# Supplementary Note: Side-chain edits in a nanobody modelled against Hsp15

## Target, site and starting design

The target is the heat shock protein Hsp15 from Alphaproteobacteria, and the sequence used may be a single domain of it. Bacterial Hsp15 is known as an RNA-binding protein that associates with the large ribosomal subunit. The binder is a nanobody, a single antibody domain that reaches its target mainly through three loops, CDR1, CDR2 and CDR3. Everything below, structures and changes in binding alike, is computed; none of it has been measured, and whether any design binds in reality is unknown.

Target sequence: MDKLRLDKWLWQARFFKTRTLAAKQVSGGQMRVNGDRVAKPAFGVSIDDVLTFVQGRQVRVIRIAALGTRRGPASEAQGLYEDLSPSERAAPAPERVGERPTKKDRRALDALRGD

Starting design: QVQLVESGGGLVQAGGSLRLSCAASGYTDSIDEMGWYRQAPGKERELVAGIFIGFGATYYADSVKGRFTISRDNAKNTVYLQMNSLKPEDTAVYYCAAERFTRKAKEYWGQGTQVTVSS

The two are predicted to dock like this:
């Protein structure tokens, strides 16, 4: 799976004005990739990774849709990700519904019940 | 594996207050967010409030802003929902939820606690 540096991707996606600012954000400890804290600006990210980080006074939850090749205009940058931030949580989406556990969650629940 | 247990629901008069609690146990270190949802009879489940565990940032549905406050006790792995100025339309089953933001969404839900607001 192709990978790109996290700081470069954040810059290409226009979350930060410069790569230096993106790198500073990552090294400052306010970045999670797939639920894990990441402080290395060179950390490799791939399509479908989910990023959670602070931008200004807002927490962003972003799924990578494409790695990109350059820092293009805003419309191109918006195509690099899917925004999963809290404003998108007004109603459960099918892939985010927790009323029915996933297959892995169901096995864990069965184990807790003494299977 | 994360287990969530809600408490604090009940019957209250309009204008009153309740405090809901959600105790989390198990593998809680990787939880990115905890929150409260509610479902009134005949309606879809809707978001009420959420808190980002690592960042402390909170957010609220428009219908509860200024009346409800979500908070967390780090020492007890417990999330609270302080509900003030309650209205009959706040009547619902309230569910605690926890989520990991991974390539596959992983959500954990409590069993729910009933809140009934009489007029």

Residues are numbered sequentially along each chain, so nanobody positions may differ from standard antibody schemes.

The site on the target combines three kinds of surface. Strand residues T52, F53, V54, V59 and V61, with P86 nearby, form a largely apolar patch. Arginines R32, R37 and R89 bring positive charge, and D48 and D49 bring negative charge.

In the starting model, binder F52 and F55 (CDR2) cover the apolar patch, with Y59 against target P86. In CDR1, binder D32 and E33 form salt bridges with target R32 and R89. In CDR3, binder F101 pairs backbone to backbone with target G35 and rests on T52 and V61, T102 sits against N34, and R103 forms a salt bridge with D49. Each design below is compared with the incumbent, the best design so far.

## F101Y

This design puts tyrosine in place of phenylalanine at CDR3 position 101. The predicted call is that F101Y does nothing appreciable to binding, and the starting design remains the incumbent. F101 lies over target T52 and V61 while its backbone pairs with G35. Y101 keeps the G35 pairing and the V61 contact and adds a hydrogen bond to R89, but its contact with T52 goes. The new polar contact may simply offset the lost apolar one.

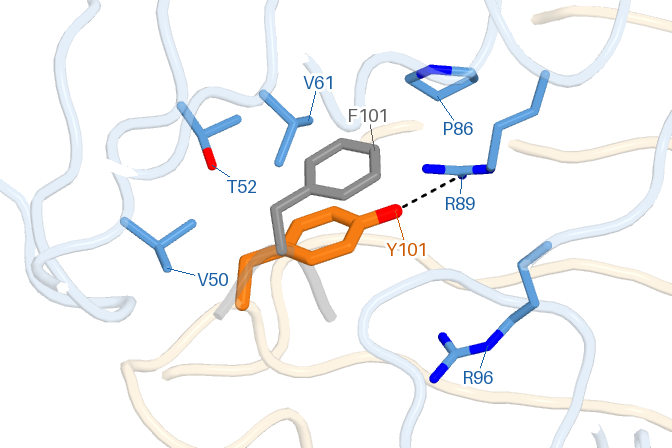
Close-up of F101Y near target V61 and R89, with the old side chain in gray, the new one in orange and the target's residues in blue. These views use one predicted model apiece and draw its polar contacts as dashes; some don't hold up in repeat predictions, and the text doesn't count them.

## G54E

This edit replaces a CDR2 glycine with glutamate. Carrying G54E, the binder is probably stronger than the incumbent, and the edit is carried forward. G54 makes only marginal contact with target R32. E54 forms salt bridges with R32 and R37 and lies against R37. The pose also moves: binder F52 now touches T52, and the R100 side chain reaches the backbone of N34 and forms a salt bridge with D36. A plausible reason is reach, since glycine has no side chain to extend towards the arginines.

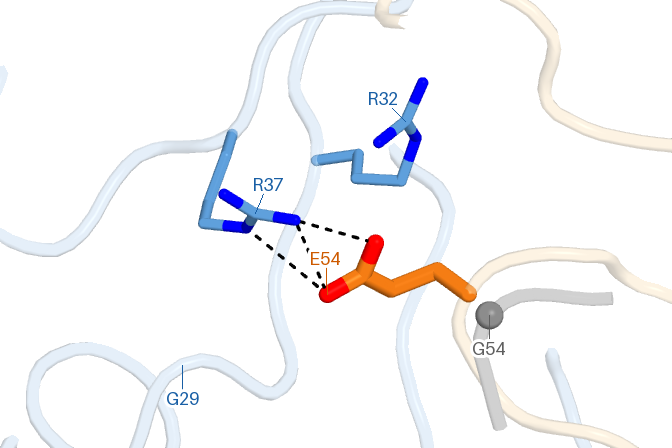
Close-up of G54E beside target G29, R32 and R37.

## D32E

Here the CDR1 aspartate becomes glutamate, which has the same charge on a longer side chain. From what the model says, D32E likely diminishes binding, and by a large margin; the incumbent stays. D32 forms a salt bridge with target R32. With E32 the model settles on no dependable placement, so there are no new contacts to interpret. As the charge is unchanged, the extra length is the likely problem.

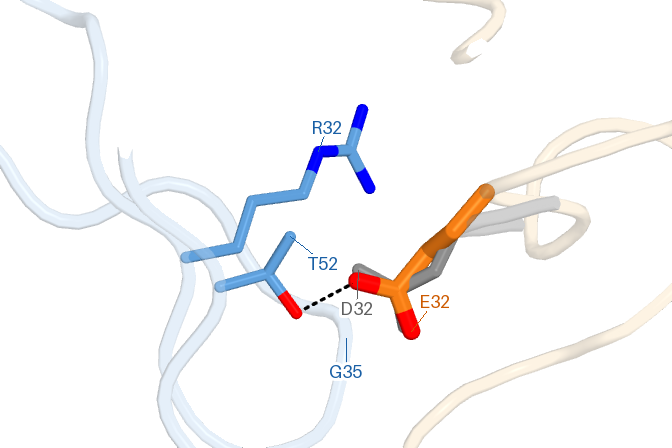
Close-up of D32E near target R32, G35 and T52.

## F55Y

This CDR2 edit adds a hydroxyl group to the aromatic ring at position 55. The F55Y variant is predicted to engage the target less strongly than the incumbent, which is kept. F55 covers target Q30, R32, T52, F53, V54 and V59. Y55 gains side-chain hydrogen bonds to the backbone of Q30 and T52 but gives up its contacts with R32 and F53. Elsewhere, binder F52 loses T52 and F101 loses L112. The added polarity may suit this mostly apolar surface poorly, even with the new hydrogen bonds.

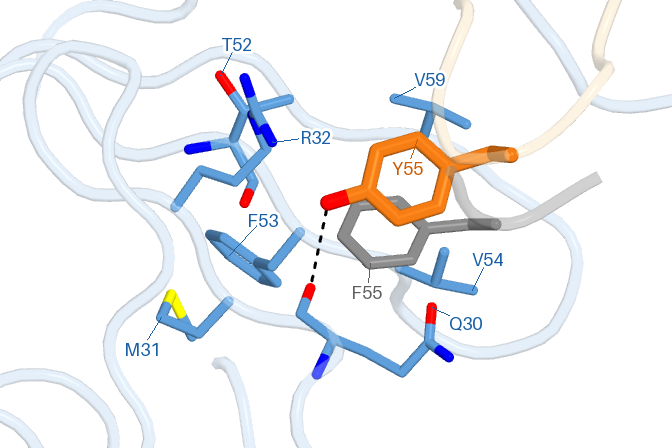
Close-up of F55Y over target Q30, T52, F53, V54 and V59.

## F55L

The same phenylalanine is now replaced by leucine, which is apolar but not aromatic. F55L: the predicted call is much worse, and the incumbent stands. The broad contact F55 makes with the target strands has no readable successor, because the model finds no reliable placement for this design. Leucine keeps the greasy character but loses the ring, so an aromatic side chain appears to matter here.

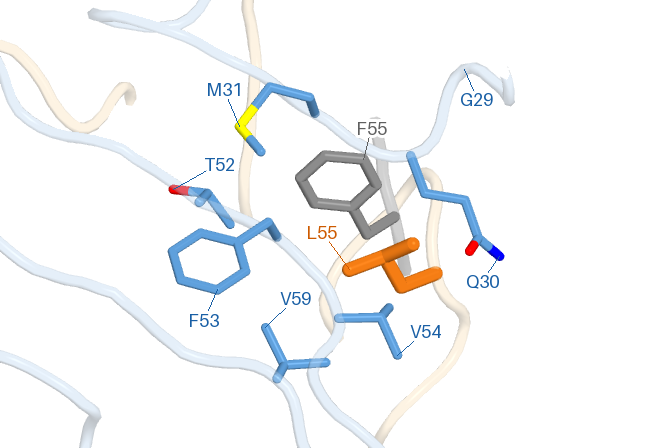
Close-up of F55L near target Q30, M31, T52, F53, V54 and V59.

## R100K

This edit exchanges one positively charged CDR3 residue for another. With R100K, the predicted interaction is essentially undisturbed, and the incumbent keeps R100. The R100 side chain hydrogen-bonds to the backbone of target N34 and forms a salt bridge with D36. K100 holds no lasting contact with the target, and binder F101 loses L112 as the pose shifts. Since these losses cost little in the prediction, the contacts of R100 probably contribute little.

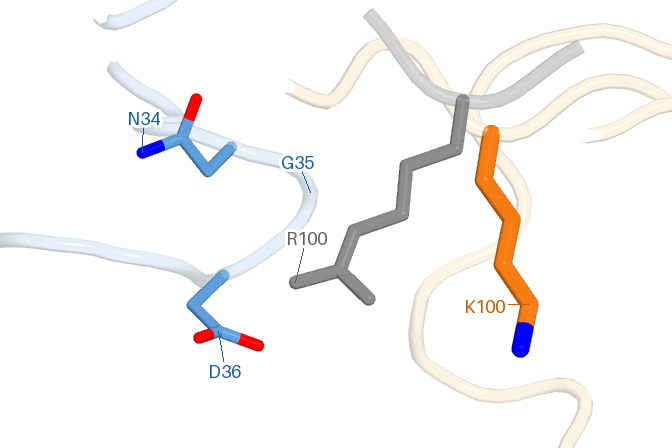
Close-up of R100K near target N34, G35 and D36.

## T102V + R103I

Two neighbouring CDR3 residues change together, both to branched apolar side chains. The predicted call is that T102V + R103I strongly reduces binding, and neither edit is kept. In the incumbent, T102 rests against target N34, while R103 lies along D48 and D49 and forms a salt bridge with D49. The model gives the double variant no trustworthy pose. Losing a positive charge opposite two aspartates is a plausible cause, but the edits are not tested apart, so the damage cannot be assigned to either one.

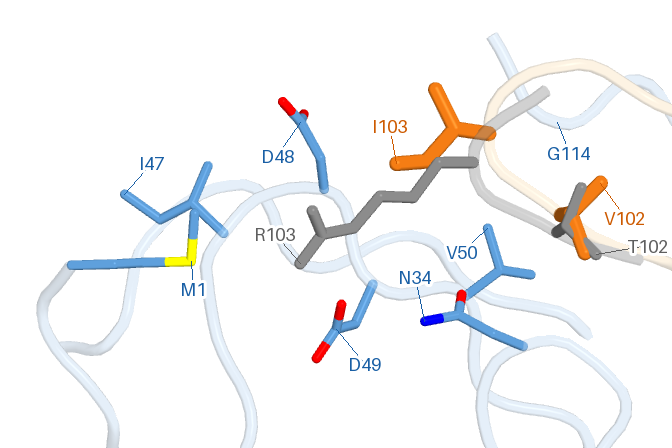
Close-up of T102V + R103I, laid onto the earlier design's pose, near target N34, D48 and D49.

## E33M

This CDR1 edit replaces a charged glutamate with the flexible, apolar methionine. Carrying E33M, the binder is probably stronger than the incumbent, so M33 joins E54 in the new one. E33 forms a salt bridge with target R89. M33 only grazes P86 and R89, and binder F101 loses L112 as the pose moves. The listed contacts do not explain the gain; they show only that this salt bridge is not needed for a better prediction.

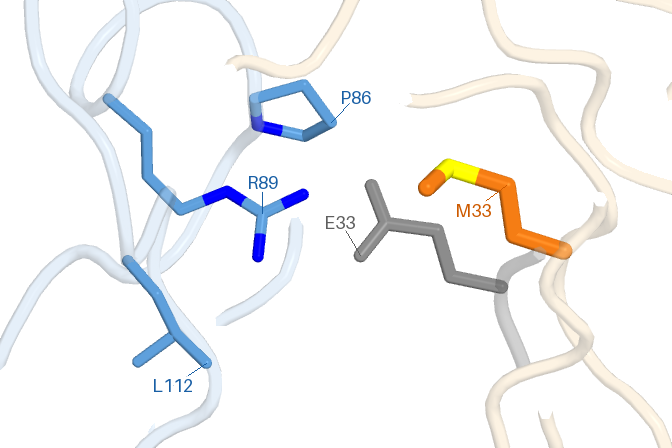
Close-up of E33M near target P86, R89 and L112.

## F101H

Position 101 is revisited, this time with histidine in place of phenylalanine. From what the model says, F101H likely diminishes binding severely, and F101 remains. H101 itself keeps the listed contacts of F101: the backbone pairing with target G35 and the contact with V61. The changes lie elsewhere. Binder D32 still touches target R32 but no longer forms its salt bridge, and F55 loses its contact with R32. Loss of that charge pairing may contribute, though the contacts do not fully account for so large a drop.

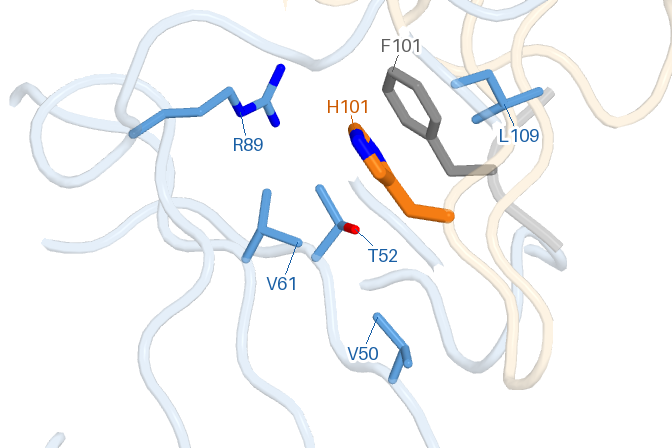
Close-up of F101H near target V50, T52, V61, R89 and L109.

## I31R

This edit places an arginine in CDR1, next to D32. The I31R variant is predicted to engage the target about as strongly as the incumbent, which is unchanged. I31 has only slight contact with target R32, and so does R31, although the pose shifts a little. The position seems to lie at the margin of the interface, where even a large change in side chain has little to act on.

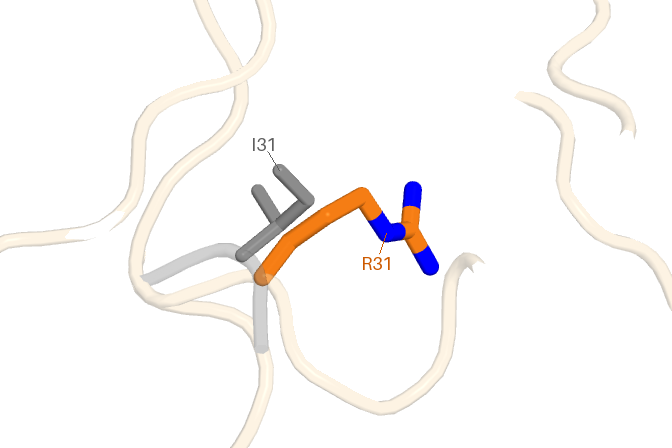
Close-up of I31R, with no target residue close enough to be drawn.

## F101Y + A105I

Tyrosine returns at position 101, now alongside an alanine-to-isoleucine edit at position 105, also in CDR3. F101Y + A105I: the predicted call is better, and both edits are carried forward. Y101 keeps the backbone pairing with target G35 and the contact with V61, and adds contact with T52 and a hydrogen bond to R89. A105 has no lasting contact, whereas I105 rests on V50. Added apolar contact at V50 may help, but the pair is not separated. F101Y alone makes no clear difference on the starting design, yet that background is different, so the gain belongs to the pair.

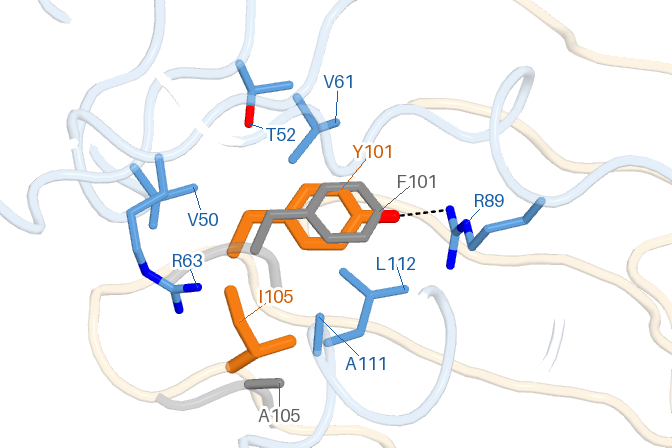
Close-up of F101Y + A105I near target V50, T52, V61 and R89.

## E54Q

This edit removes the charge from E54 while nearly preserving its size. With E54Q, the predicted interaction is undisturbed, and the incumbent keeps glutamate. E54 touches target R32 and R37 and forms salt bridges with both. Q54 keeps only the contact with R32. The negative charge therefore seems less important here than having a side chain of some length.

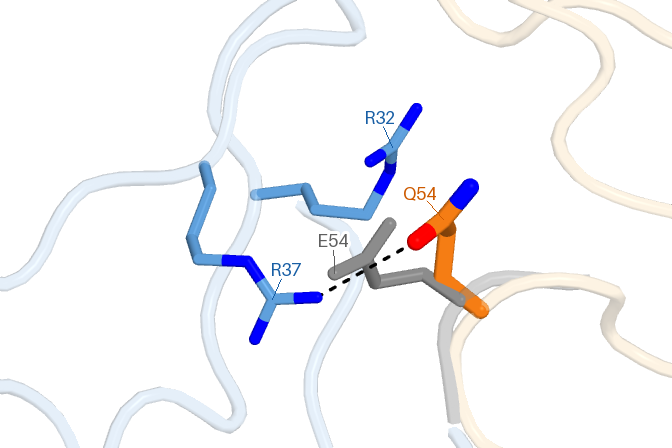
Close-up of E54Q beside target R32 and R37.

## F52M

At CDR2 position 52, phenylalanine gives way to methionine. The predicted call is that F52M reduces binding, and F52 stays. F52 spans target T52, V59, V61 and P86, while M52 holds only V59. The R103 side chain gains N34 and the backbone of I47 but loses contact with D49; F55 loses F53, and Y101 loses T52. Methionine is apolar but has no ring, and it probably covers this patch less well.

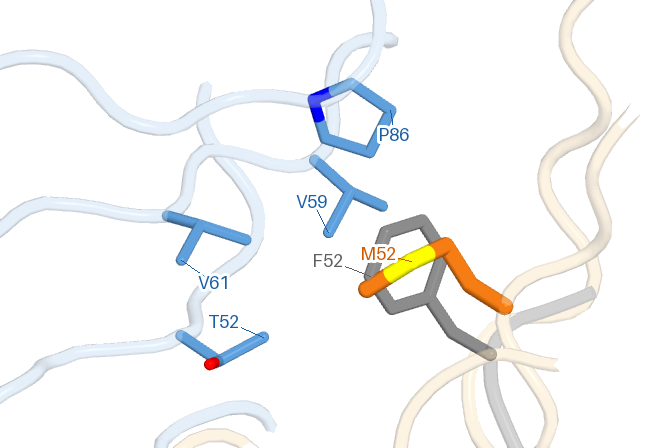
Close-up of F52M near target T52, V59, V61 and P86.

## A57I

This edit enlarges a small CDR2 residue. Carrying A57I, the binder is probably no different from the incumbent, which is retained. A57 makes slight contact with target V59, while I57 rests on both V54 and V59. R103 also gains N34. Against that, F52 and F55 both lose T52, and F55 loses F53. The new apolar contact may be paid for by looser contact from the neighbouring phenylalanines.

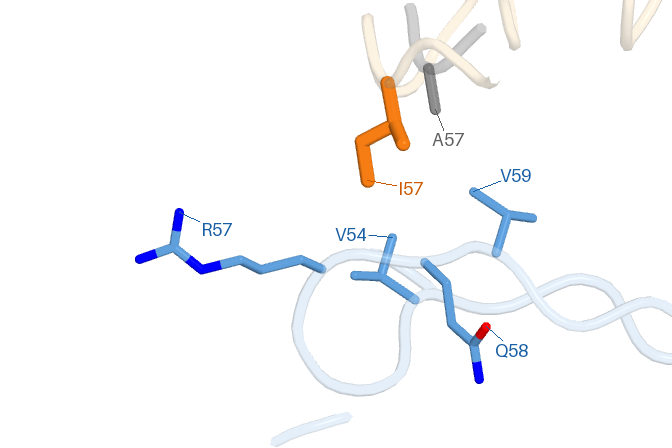
Close-up of A57I near target V54, R57, Q58 and V59.

## F52R

Position 52 now receives a positively charged arginine. From what the model says, F52R likely diminishes binding by a large margin, and the edit is dropped. The contacts of F52 with target T52, V59, V61 and P86 have no dependable replacement, since no clear pose emerges. A charged side chain is a poor match for a patch this apolar.

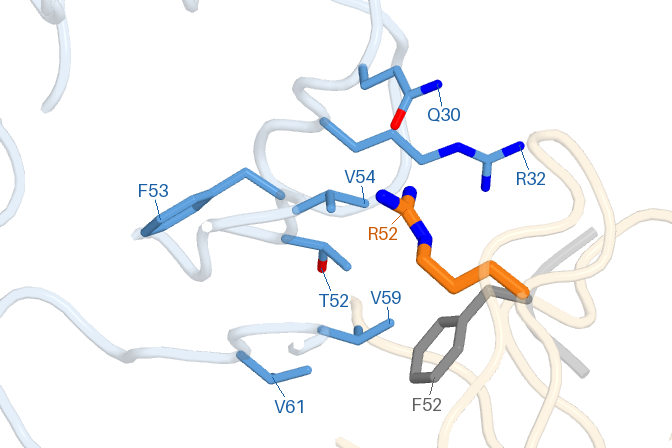
Close-up of F52R near target T52, F53, V54, V59 and V61.

## E54Q + E99W

E54Q returns, joined by a CDR3 edit that replaces glutamate 99 with tryptophan. This variant is predicted to engage the target less strongly than the incumbent, and neither edit is kept. Q54 again keeps target R32 but loses R37 and the salt bridges. E99 forms a salt bridge with R89, whereas W99 finds no lasting contact, and Y101 loses T52. Because E54Q alone makes no clear difference on this same incumbent, the loss points to E99W, probably through the missing charge pairing with R89.

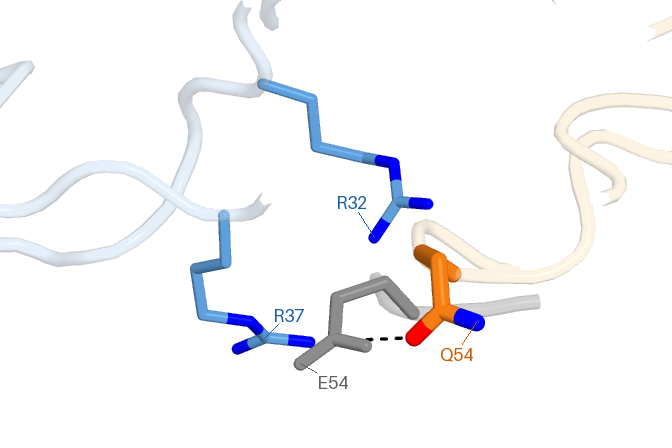
Close-up of the E54Q part of E54Q + E99W, beside target R32 and R37.

## F55Y, on the current incumbent

The earlier tyrosine edit is repeated in a binder that now carries M33, Y101 and I105. F55Y: the predicted call is worse, and F55 stays. As before, Y55 gains side-chain hydrogen bonds to the backbone of target Q30 and T52; this time it loses M31, R32 and F53. F52 and Y101 both lose T52, and E54 loses its contact with R37, while R103 gains N34 and the backbone of I47. The result again fits a surface that favors an unmodified phenyl ring.

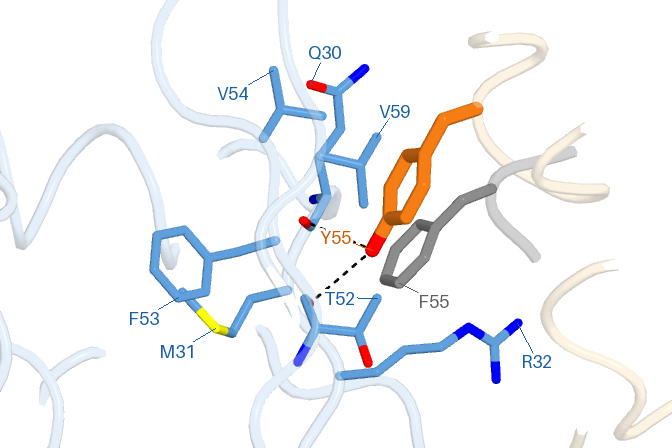
Close-up of F55Y near target Q30, M31, R32, T52, F53, V54 and V59.

## F55S

Serine, small and polar, now takes the place of F55. With F55S, the predicted interaction is badly undermined, and the incumbent is unchanged. F55 covers a broad stretch of the target from Q30 to V59; S55 only brushes Q30, V54 and V59. Serine probably lacks both the size and the apolar surface to fill this space.

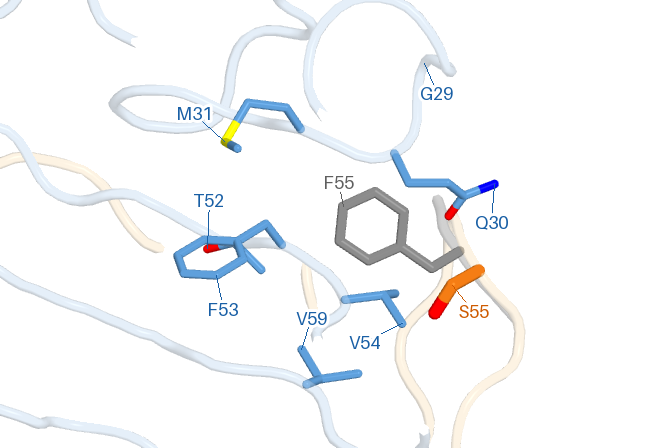
Close-up of F55S near target Q30, M31, T52, F53, V54 and V59.

## F52L

The last edit places leucine at position 52. The predicted call is that F52L greatly reduces binding, so F52 remains. L52 keeps target T52 and V59 but loses V61 and P86, and binder F55 loses F53 and V59. Loss of the aromatic ring is again the likely cause. The contacts do not explain why leucine fares worse than methionine, which keeps fewer of them.

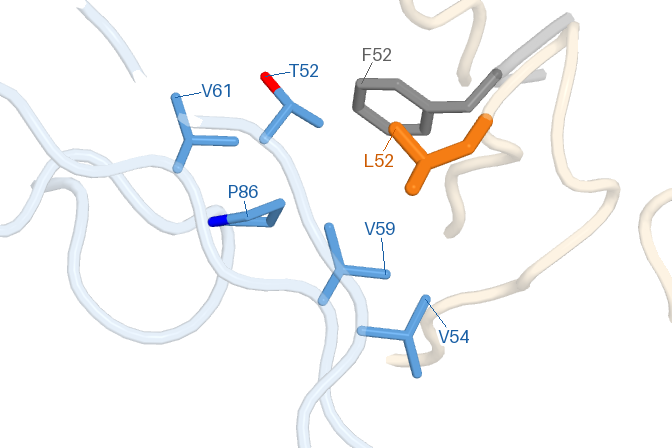
Close-up of F52L near target T52, V54, V59, V61 and P86.

## The final design

The best design overall is the incumbent set by F101Y + A105I. It differs from the start by E33M, G54E, F101Y and A105I, and is predicted to bind far better than the starting design.

Final design: QVQLVESGGGLVQAGGSLRLSCAASGYTDSIDMMGWYRQAPGKERELVAGIFIEFGATYYADSVKGRFTISRDNAKNTVYLQMNSLKPEDTAVYYCAAERYTRKIKEYWGQGTQVTVSS

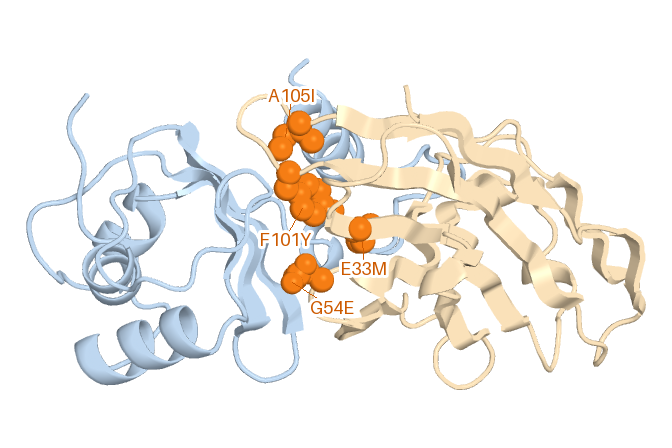
The whole final complex, with the target in pale blue, the binder in pale orange, and the side chains that differ from the start shown as orange spheres.

## What this target wants from a binder

The predictions favor phenylalanine at binder positions 52 and 55, set against the apolar patch formed by target T52, F53, V54, V59 and V61, with P86 beside it. At 55, tyrosine is worse on both backgrounds tested, and leucine and serine are far worse. At 52, methionine is worse, and leucine and arginine are far worse. Being apolar is not enough at either position; the ring appears to matter.

Around this patch, charge needs the right place and length. The predictions favor a short acid at position 32, facing target R32, since the longer glutamate is far worse. They also favor keeping the acid at 99, facing R89, though that lesson rests on a paired edit read against E54Q alone. An acid at 33 is not required, even though it can pair with R89. At 54, a longer side chain is predicted to improve on glycine, but glutamate and glutamine come out alike, so charge there is optional.

In CDR3, T102 and R103 are best left together, facing N34 and the acidic D48 and D49; which of them matters more is unresolved. At 101, an aromatic phenylalanine or tyrosine is favored over histidine. Tyrosine at 101 with isoleucine at 105 is predicted to help as a pair, with I105 meeting V50, but neither has been shown to carry the gain.

Positions 31, 57 and 100 tolerate the changes tried, so they offer room to vary but little sign of improvement. The main things to avoid are polar, charged or non-aromatic replacements for the two phenylalanines, and a longer acid at 32. New contacts alone are a weak guide: F55Y gains hydrogen bonds and is still predicted to be worse, while E33M gives up a salt bridge and is predicted to be better.